# Mutations at the interface of a nanobody with ribosomal protein bS6

The target is small ribosomal subunit protein bS6 from Chloroflexota.

Target sequence: MRSYELVFILQPELDDTAVEGLVEKVKGWITEAGGTVSKIDRWGKRRLAYPINKRREGQYILFDMNMPPAFSNELERNLRFQEQVMRFLIVNRD

Starting nanobody, numbered sequentially along its chain: EVQLLESGGGEVQPGGSLRLSCAASGFTLSSYHTSWYRQAPGKQREWVSIIKTDGDTNYAESVKGRFTISRDNAKNTLYLQMSSLRAEDTAVYYCARAKENTPFNNFPRFMQYWGQGTLVTVKP

Modelled complex:
Amino acid sequence: MRSYELVFILQPELDDTAVEGLVEKVKGWITEAGGTVSKIDRWGKRRLAYPINKRREGQYILFDMNMPPAFSNELERNLRFQEQVMRFLIVNRD
Amino acid sequence: EVQLLESGGGEVQPGGSLRLSCAASGFTLSSYHTSWYRQAPGKQREWVSIIKTDGDTNYAESVKGRFTISRDNAKNTLYLQMSSLRAEDTAVYYCARAKENTPFNNFPRFMQYWGQGTLVTVKP
Repeated sequence: MRSYELVFILQPELDDTAVEGLVEKVKGWITEAGGTVSKIDRWGKRRLAYPINKRREGQYILFDMNMPPAFSNELERNLRFQEQVMRFLIVNRD
Repeated sequence: EVQLLESGGGEVQPGGSLRLSCAASGFTLSSYHTSWYRQAPGKQREWVSIIKTDGDTNYAESVKGRFTISRDNAKNTLYLQMSSLRAEDTAVYYCARAKENTPFNNFPRFMQYWGQGTLVTVKP
């Protein structure tokens, strides 16, 4: 188990129900891999550092979490397949 | 070894202009998104501007139309041209780069490399 921070940006058009559903889905992948999500920060809608697909805003979610390092590639693959996830970054915090 | 060195800060009257420089070494500036940040006394460090590898730029709303980010690839140097300066622009200015090119350059927690900063004071 290692400590990670995951930040991901969701489409700004998603309503609160869709955001919560996606947050729970991502959390579920981590917990099914034997990890834990210790903190979820919903920063809300914010301006992007630069436009993505002509959108100037996105909804930011941060996870503080622990997971097996071997799962990180699968988590990235799962995130890449989510249409509502515009970008993500996984940072090792050990 | 990646290093960033800011210069060009100083005192200026309201409405004045300054050009900040950031000399980069240990990496090719045009291969990474690079950003300016600033930190006013008693405040958290805030993002100011980014220039992407392809040359596209973006700015925080508070500086849009007044500040221009640019780079000189031959000198490996990043610039921030500031104009119409206000008292609120008083801060230590930093150039910064993340470990990898990411759209998260608007948050200092994702920057790995920082310069030491250059002080800009806008006198009332």

All structures and outcomes described here come from computational predictions of the binding interface, not from measurement.

## Trial 1: I50V, F104Y and N106I

Computationally, the binder carrying I50V, F104Y and N106I binds less well than the start, which remains the working design. Originally, Ile50 lies against target Tyr50, Phe104 occupies a largely hydrophobic patch, and Asn106 hydrogen-bonds to the backbone of target Arg47. The variant cannot be placed reliably, and no single mutation can be blamed.

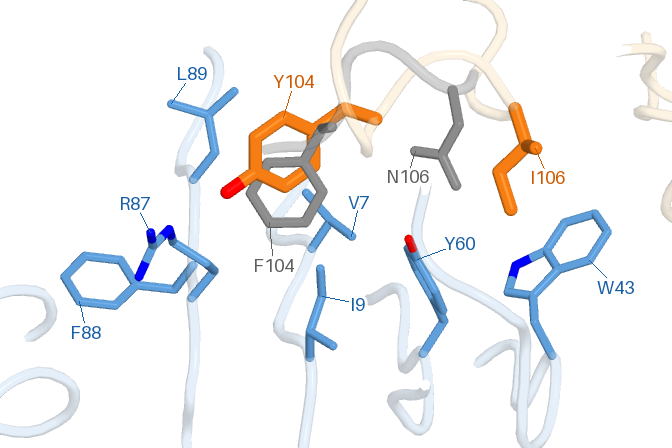
F104Y and N106I near target Val7, Trp43, Tyr60 and Leu89, with old side chains gray, new ones orange and target residues blue. Here and below, any dashes link polar atoms that lie close in one sampled model; the description keeps to bonds found in a majority of the models.

## Trial 2: I50E

Should the binder carry I50E, its affinity is expected to fall. Ile50, in CDR2, offers a nonpolar surface to the ring of target Tyr50. Where glutamate would sit is uncertain, but partly burying a charge there is probably costly.

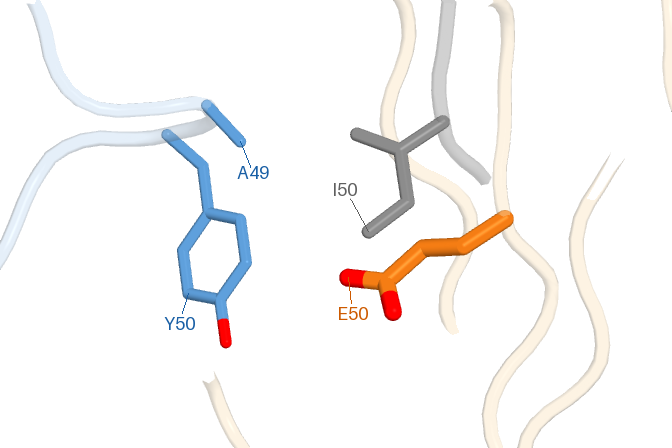
I50E beside target Ala49 and Tyr50.

## Trial 3: K52W

For K52W, the prediction is reduced binding. Lys52, also in CDR2, rests against the same target tyrosine. No dependable complex emerges for the variant, perhaps because a rigid indole cannot fit where the slender lysine does.

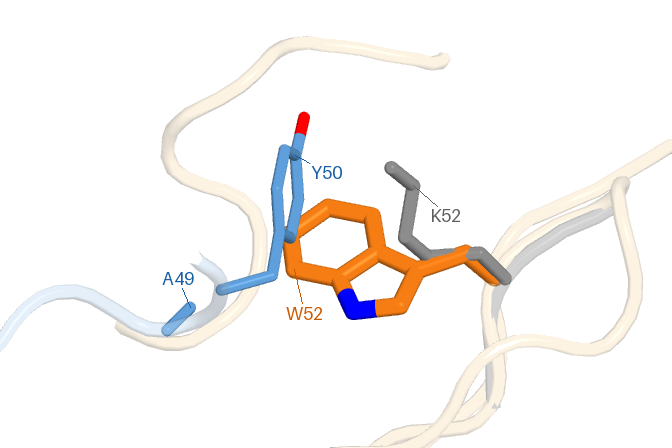
K52W, overlaid on the earlier design's pose, near target Ala49 and Tyr50.

## Trial 4: R109S

In modelled binding, R109S compares unfavorably with the working design. Arg109, in CDR3, forms a salt bridge with target Glu5 and leans on target Trp43, although it approaches the like-charged target Arg93. The new geometry is unresolved, but losing the favorable contacts plausibly outweighs any relief from repulsion.

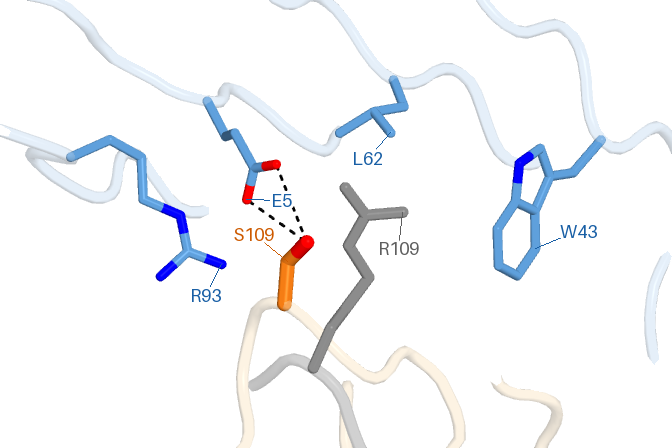
R109S with target Glu5, Trp43, Leu62 and Arg93.

## Trial 5: F107W

If the binder carries F107W, its predicted affinity drops. Phe107, in CDR3, meets Trp43 and Tyr60 on the target's strands. Tryptophan preserves aromatic character, so its extra bulk may be the difficulty, though the variant's placement is too uncertain to confirm this.

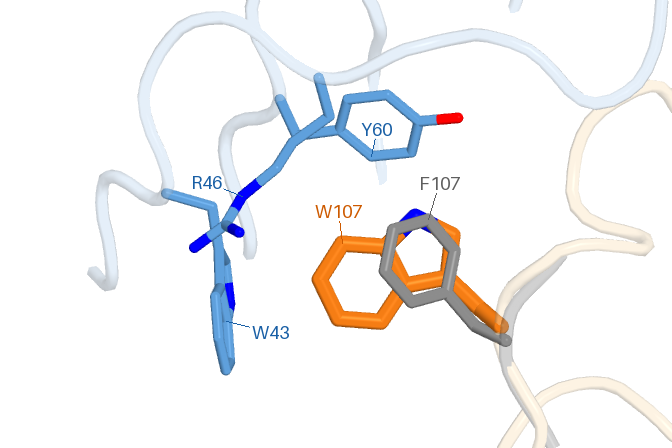
F107W near target Trp43, Arg46 and Tyr60.

## Trial 6: N105G, N106R and F110V

Together, N105G, N106R and F110V are predicted to reduce binding. Beforehand, Asn105 only grazes target Ala49, Asn106 contacts that alanine and bonds to the neighboring backbone, and Phe110 covers target Val7 and Leu89. Greater CDR3 flexibility, a lost hydrogen bond or thinner packing could each contribute, but no trustworthy structure distinguishes them.

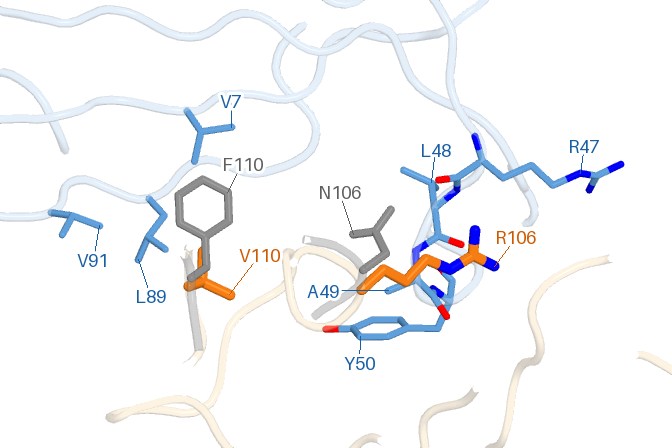
N106R and F110V, overlaid on the earlier design's pose, near target Val7, Arg47, Ala49 and Leu89.

## Trial 7: P103L

Computationally, the P103L binder binds less favorably than the working design. Pro103 nestles against target Tyr50, Ile52 and Arg87, whereas leucine's contacts cannot be assigned. Because proline restricts the backbone, replacing it may disturb the shape of CDR3 as well as the local fit.

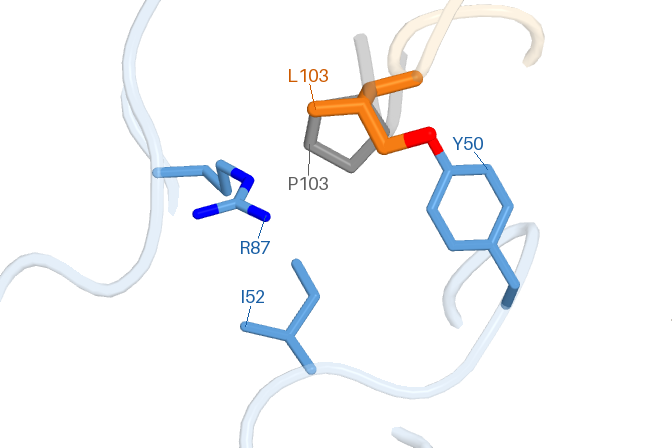
P103L among target Tyr50, Ile52 and Arg87.

## Trial 8: K52Y, F104V and F110M

Should the binder carry K52Y, F104V and F110M, its affinity is expected to decline. These mutations add a ring beside target Tyr50 and remove both rings lying on target Val7 and Leu89. Poorer coverage of the strands is one possible cause, but the effects are entangled and the binding mode is unclear.

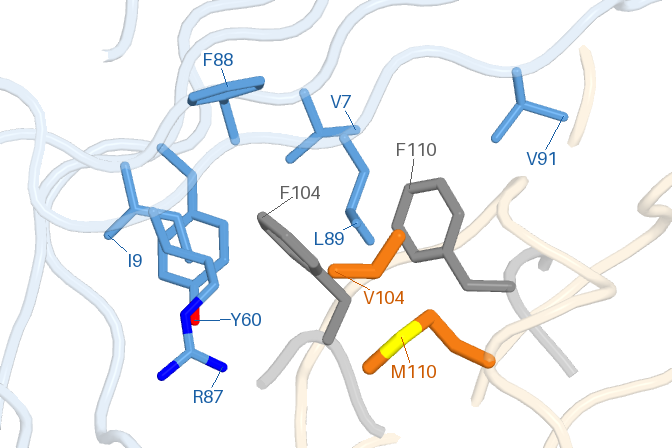
F104V and F110M near target Val7, Ile9, Tyr60, Leu89 and Val91.

## Trial 9: F104Y

For F104Y alone, the prediction is weaker binding, so the start is still the working design. Phe104 is surrounded by target Val7, Ile9, Tyr60, Arg87, Phe88 and Leu89. Adding just a hydroxyl leaves no convincing bound arrangement, suggesting that this site lacks room or a partner for a polar group.

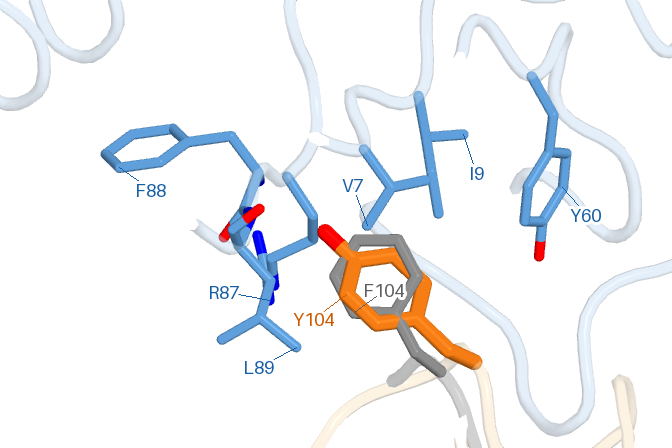
F104Y among target Val7, Ile9, Tyr60, Arg87, Phe88 and Leu89.

## Trial 10: F110Y

In the model, the F110Y binder binds far more favorably and becomes the working design. Tyr110 keeps phenylalanine's contacts with target Val7 and Leu89, extends to target Val91 and Glu5, and hydrogen-bonds to that glutamate. Binder Glu61, in the framework, also settles against target Arg47. The hydroxyl probably suits this position because an acceptor waits at the edge of the hydrophobic patch.

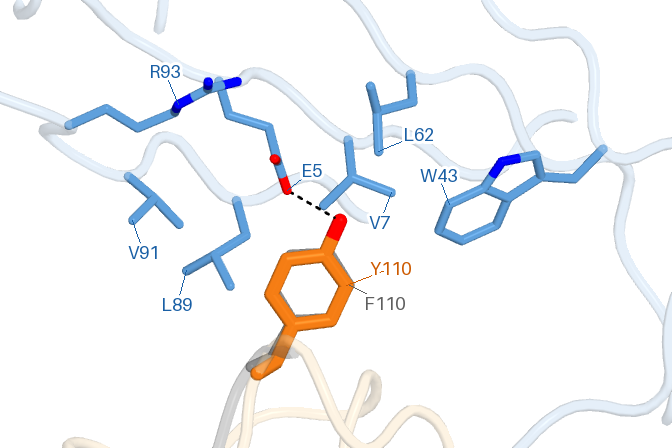
F110Y with target Glu5, Val7, Leu89 and Val91.

## Trial 11: F104M, N106F and Y110W

With F104M, N106F and Y110W, predicted affinity falls far below that of the working design. The combination removes the Phe104 ring, the Asn106 amide beside target Arg47, and the Tyr110 hydroxyl bonded to target Glu5. Any of these losses might matter, and the resulting complex is too uncertain to interpret.

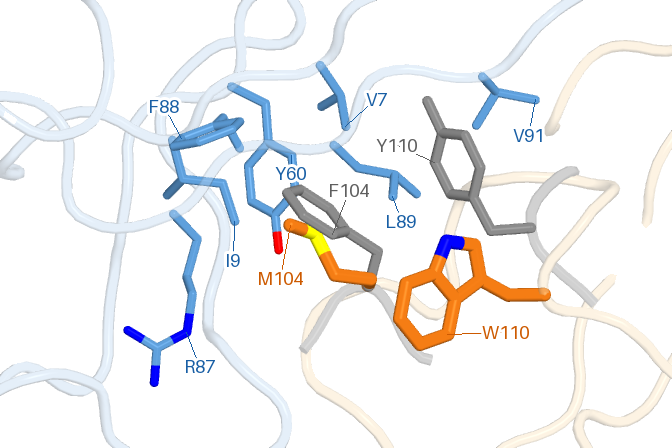
F104M and Y110W near target Val7, Ile9, Tyr60, Leu89 and Val91.

## Trial 12: N58I

N58I is predicted to reduce binding greatly. Asn58, in CDR2, touches target Ala49 and hydrogen-bonds to its backbone. An isoleucine side chain cannot make that bond, and the variant finds no well-defined position, which suggests that this polar contact helps anchor the binder.

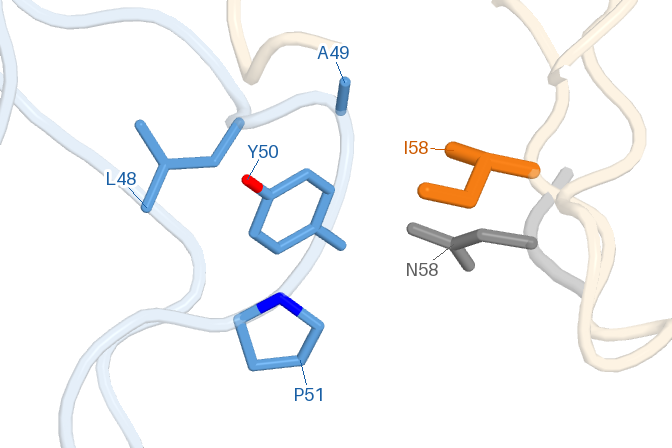
N58I beside target Leu48, Ala49, Tyr50 and Pro51.

## Trial 13: R109L

Computationally, the R109L binder binds much less well than the working design. Arg109 pairs with target Glu5 and lies along target Trp43. Leucine's placement is undetermined, but it cannot form a salt bridge, so the result points, as with serine, to a need for charge or reach.

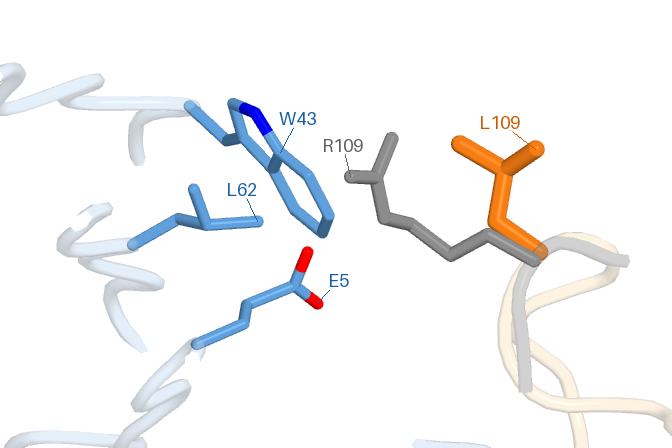
R109L, overlaid on the earlier design's pose, near target Glu5, Trp43 and Leu62.

## Trial 14: K52I, D56G and F107I

Should the binder carry K52I, D56G and F107I, its affinity is expected to rise, and all three enter the working design. Ile52 retains the contact with target Tyr50, and Ile107 those with target Trp43 and Tyr60. Position 56 has no persistent target contact before or after.

Elsewhere, framework Trp47 meets target Arg47, Ile50 shifts from target Tyr50 to Ala49, and Asn58 gains a hydrogen bond to the backbone of target Leu48. Glu61 loses its packing against target Arg47, as does Tyr110 against target Leu89. Compact side chains may let the binder seat better, but no mutation can be credited individually.

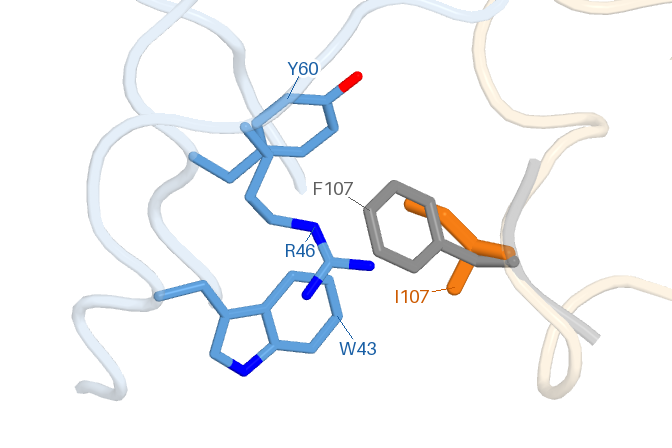
F107I near target Trp43, Arg46 and Tyr60.

## Trial 15: N105A

For N105A, the prediction is enhanced binding, and the mutation is carried forward. Asn105 has no lasting target contact in the working design, and alanine merely brushes target Ala49, while Tyr110 regains target Leu89. The direct contact explains little, so the benefit may arise through the conformation of CDR3.

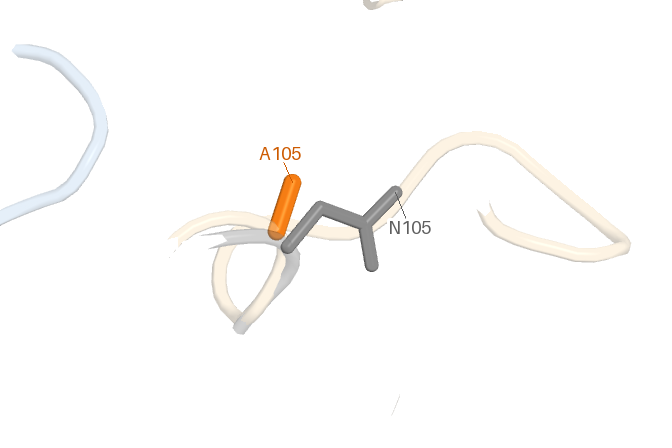
N105A, with no target residue close enough to be drawn.

## Trial 16: H33M

In modelled binding, H33M is comparable to the working design, which keeps histidine. His33, in CDR1, now only skims target Tyr50, and methionine lies more fully against it. The added contact brings no evident advantage.

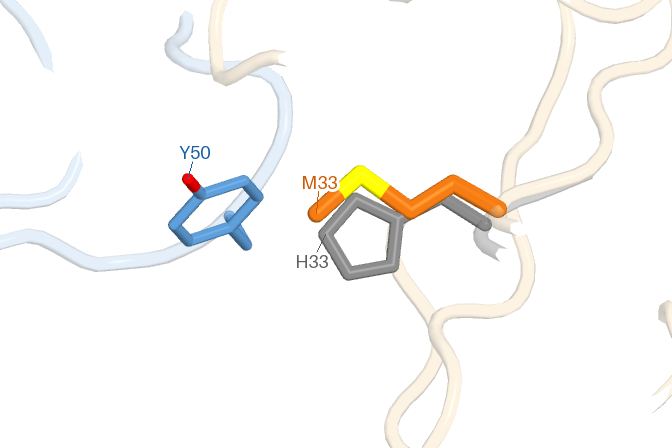
H33M beside target Tyr50.

## Trial 17: R109L

If the current working design carries R109L, its predicted affinity falls, so arginine stays. Arg109 contacts target Trp43 and forms its salt bridge with target Glu5, whereas leucine scarcely reaches the glutamate. These losses apparently outweigh removing a positive charge near target Arg93.

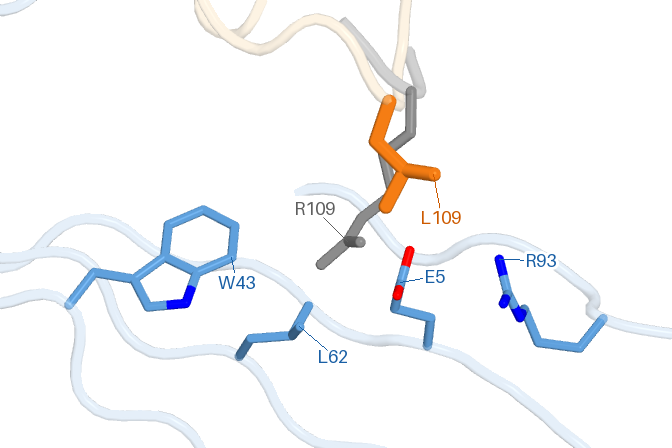
R109L with target Glu5, Trp43, Leu62 and Arg93.

## The design carrying K52I, D56G, N105A, F107I and Y110 in place of Phe110

The best design overall comes from trial 15. Its interface is modelled with confidence, and it is predicted to bind far better than the start.

Final sequence: EVQLLESGGGEVQPGGSLRLSCAASGFTLSSYHTSWYRQAPGKQREWVSIIITDGGTNYAESVKGRFTISRDNAKNTLYLQMSSLRAEDTAVYYCARAKENTPFANIPRYMQYWGQGTLVTVKP

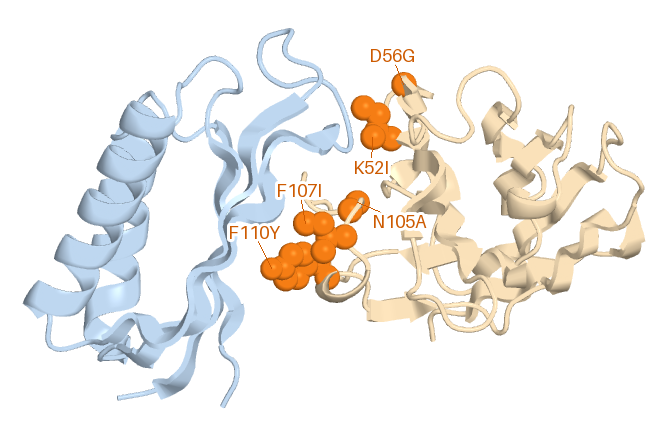
The whole final complex, with the target pale blue, the binder pale orange and side chains that differ from the start as orange spheres.

On the target's strands, the predictions favor hydrophobic CDR3 side chains with precisely placed polar groups. Phe104 occupies the patch around target Val7, Ile9 and Leu89, while Tyr110 and Arg109 both engage target Glu5. Along the target's loop, they favor nonpolar packing from Ile50 and Pro103 and backbone hydrogen bonds from Asn58. Asn106 bonds to target Arg47 and Tyr60 in the final model, although it is never varied alone. Alanine is preferred to asparagine at binder position 105, while Ile52, Gly56 and Ile107 are supported only as a group.

In the binder, the predictions disfavor glutamate at 50, tryptophan at 52 or 107, leucine at 103 and a hydroxyl at 104. They also argue against trading the polar contacts of Asn58 or Arg109 for plain hydrophobic surface.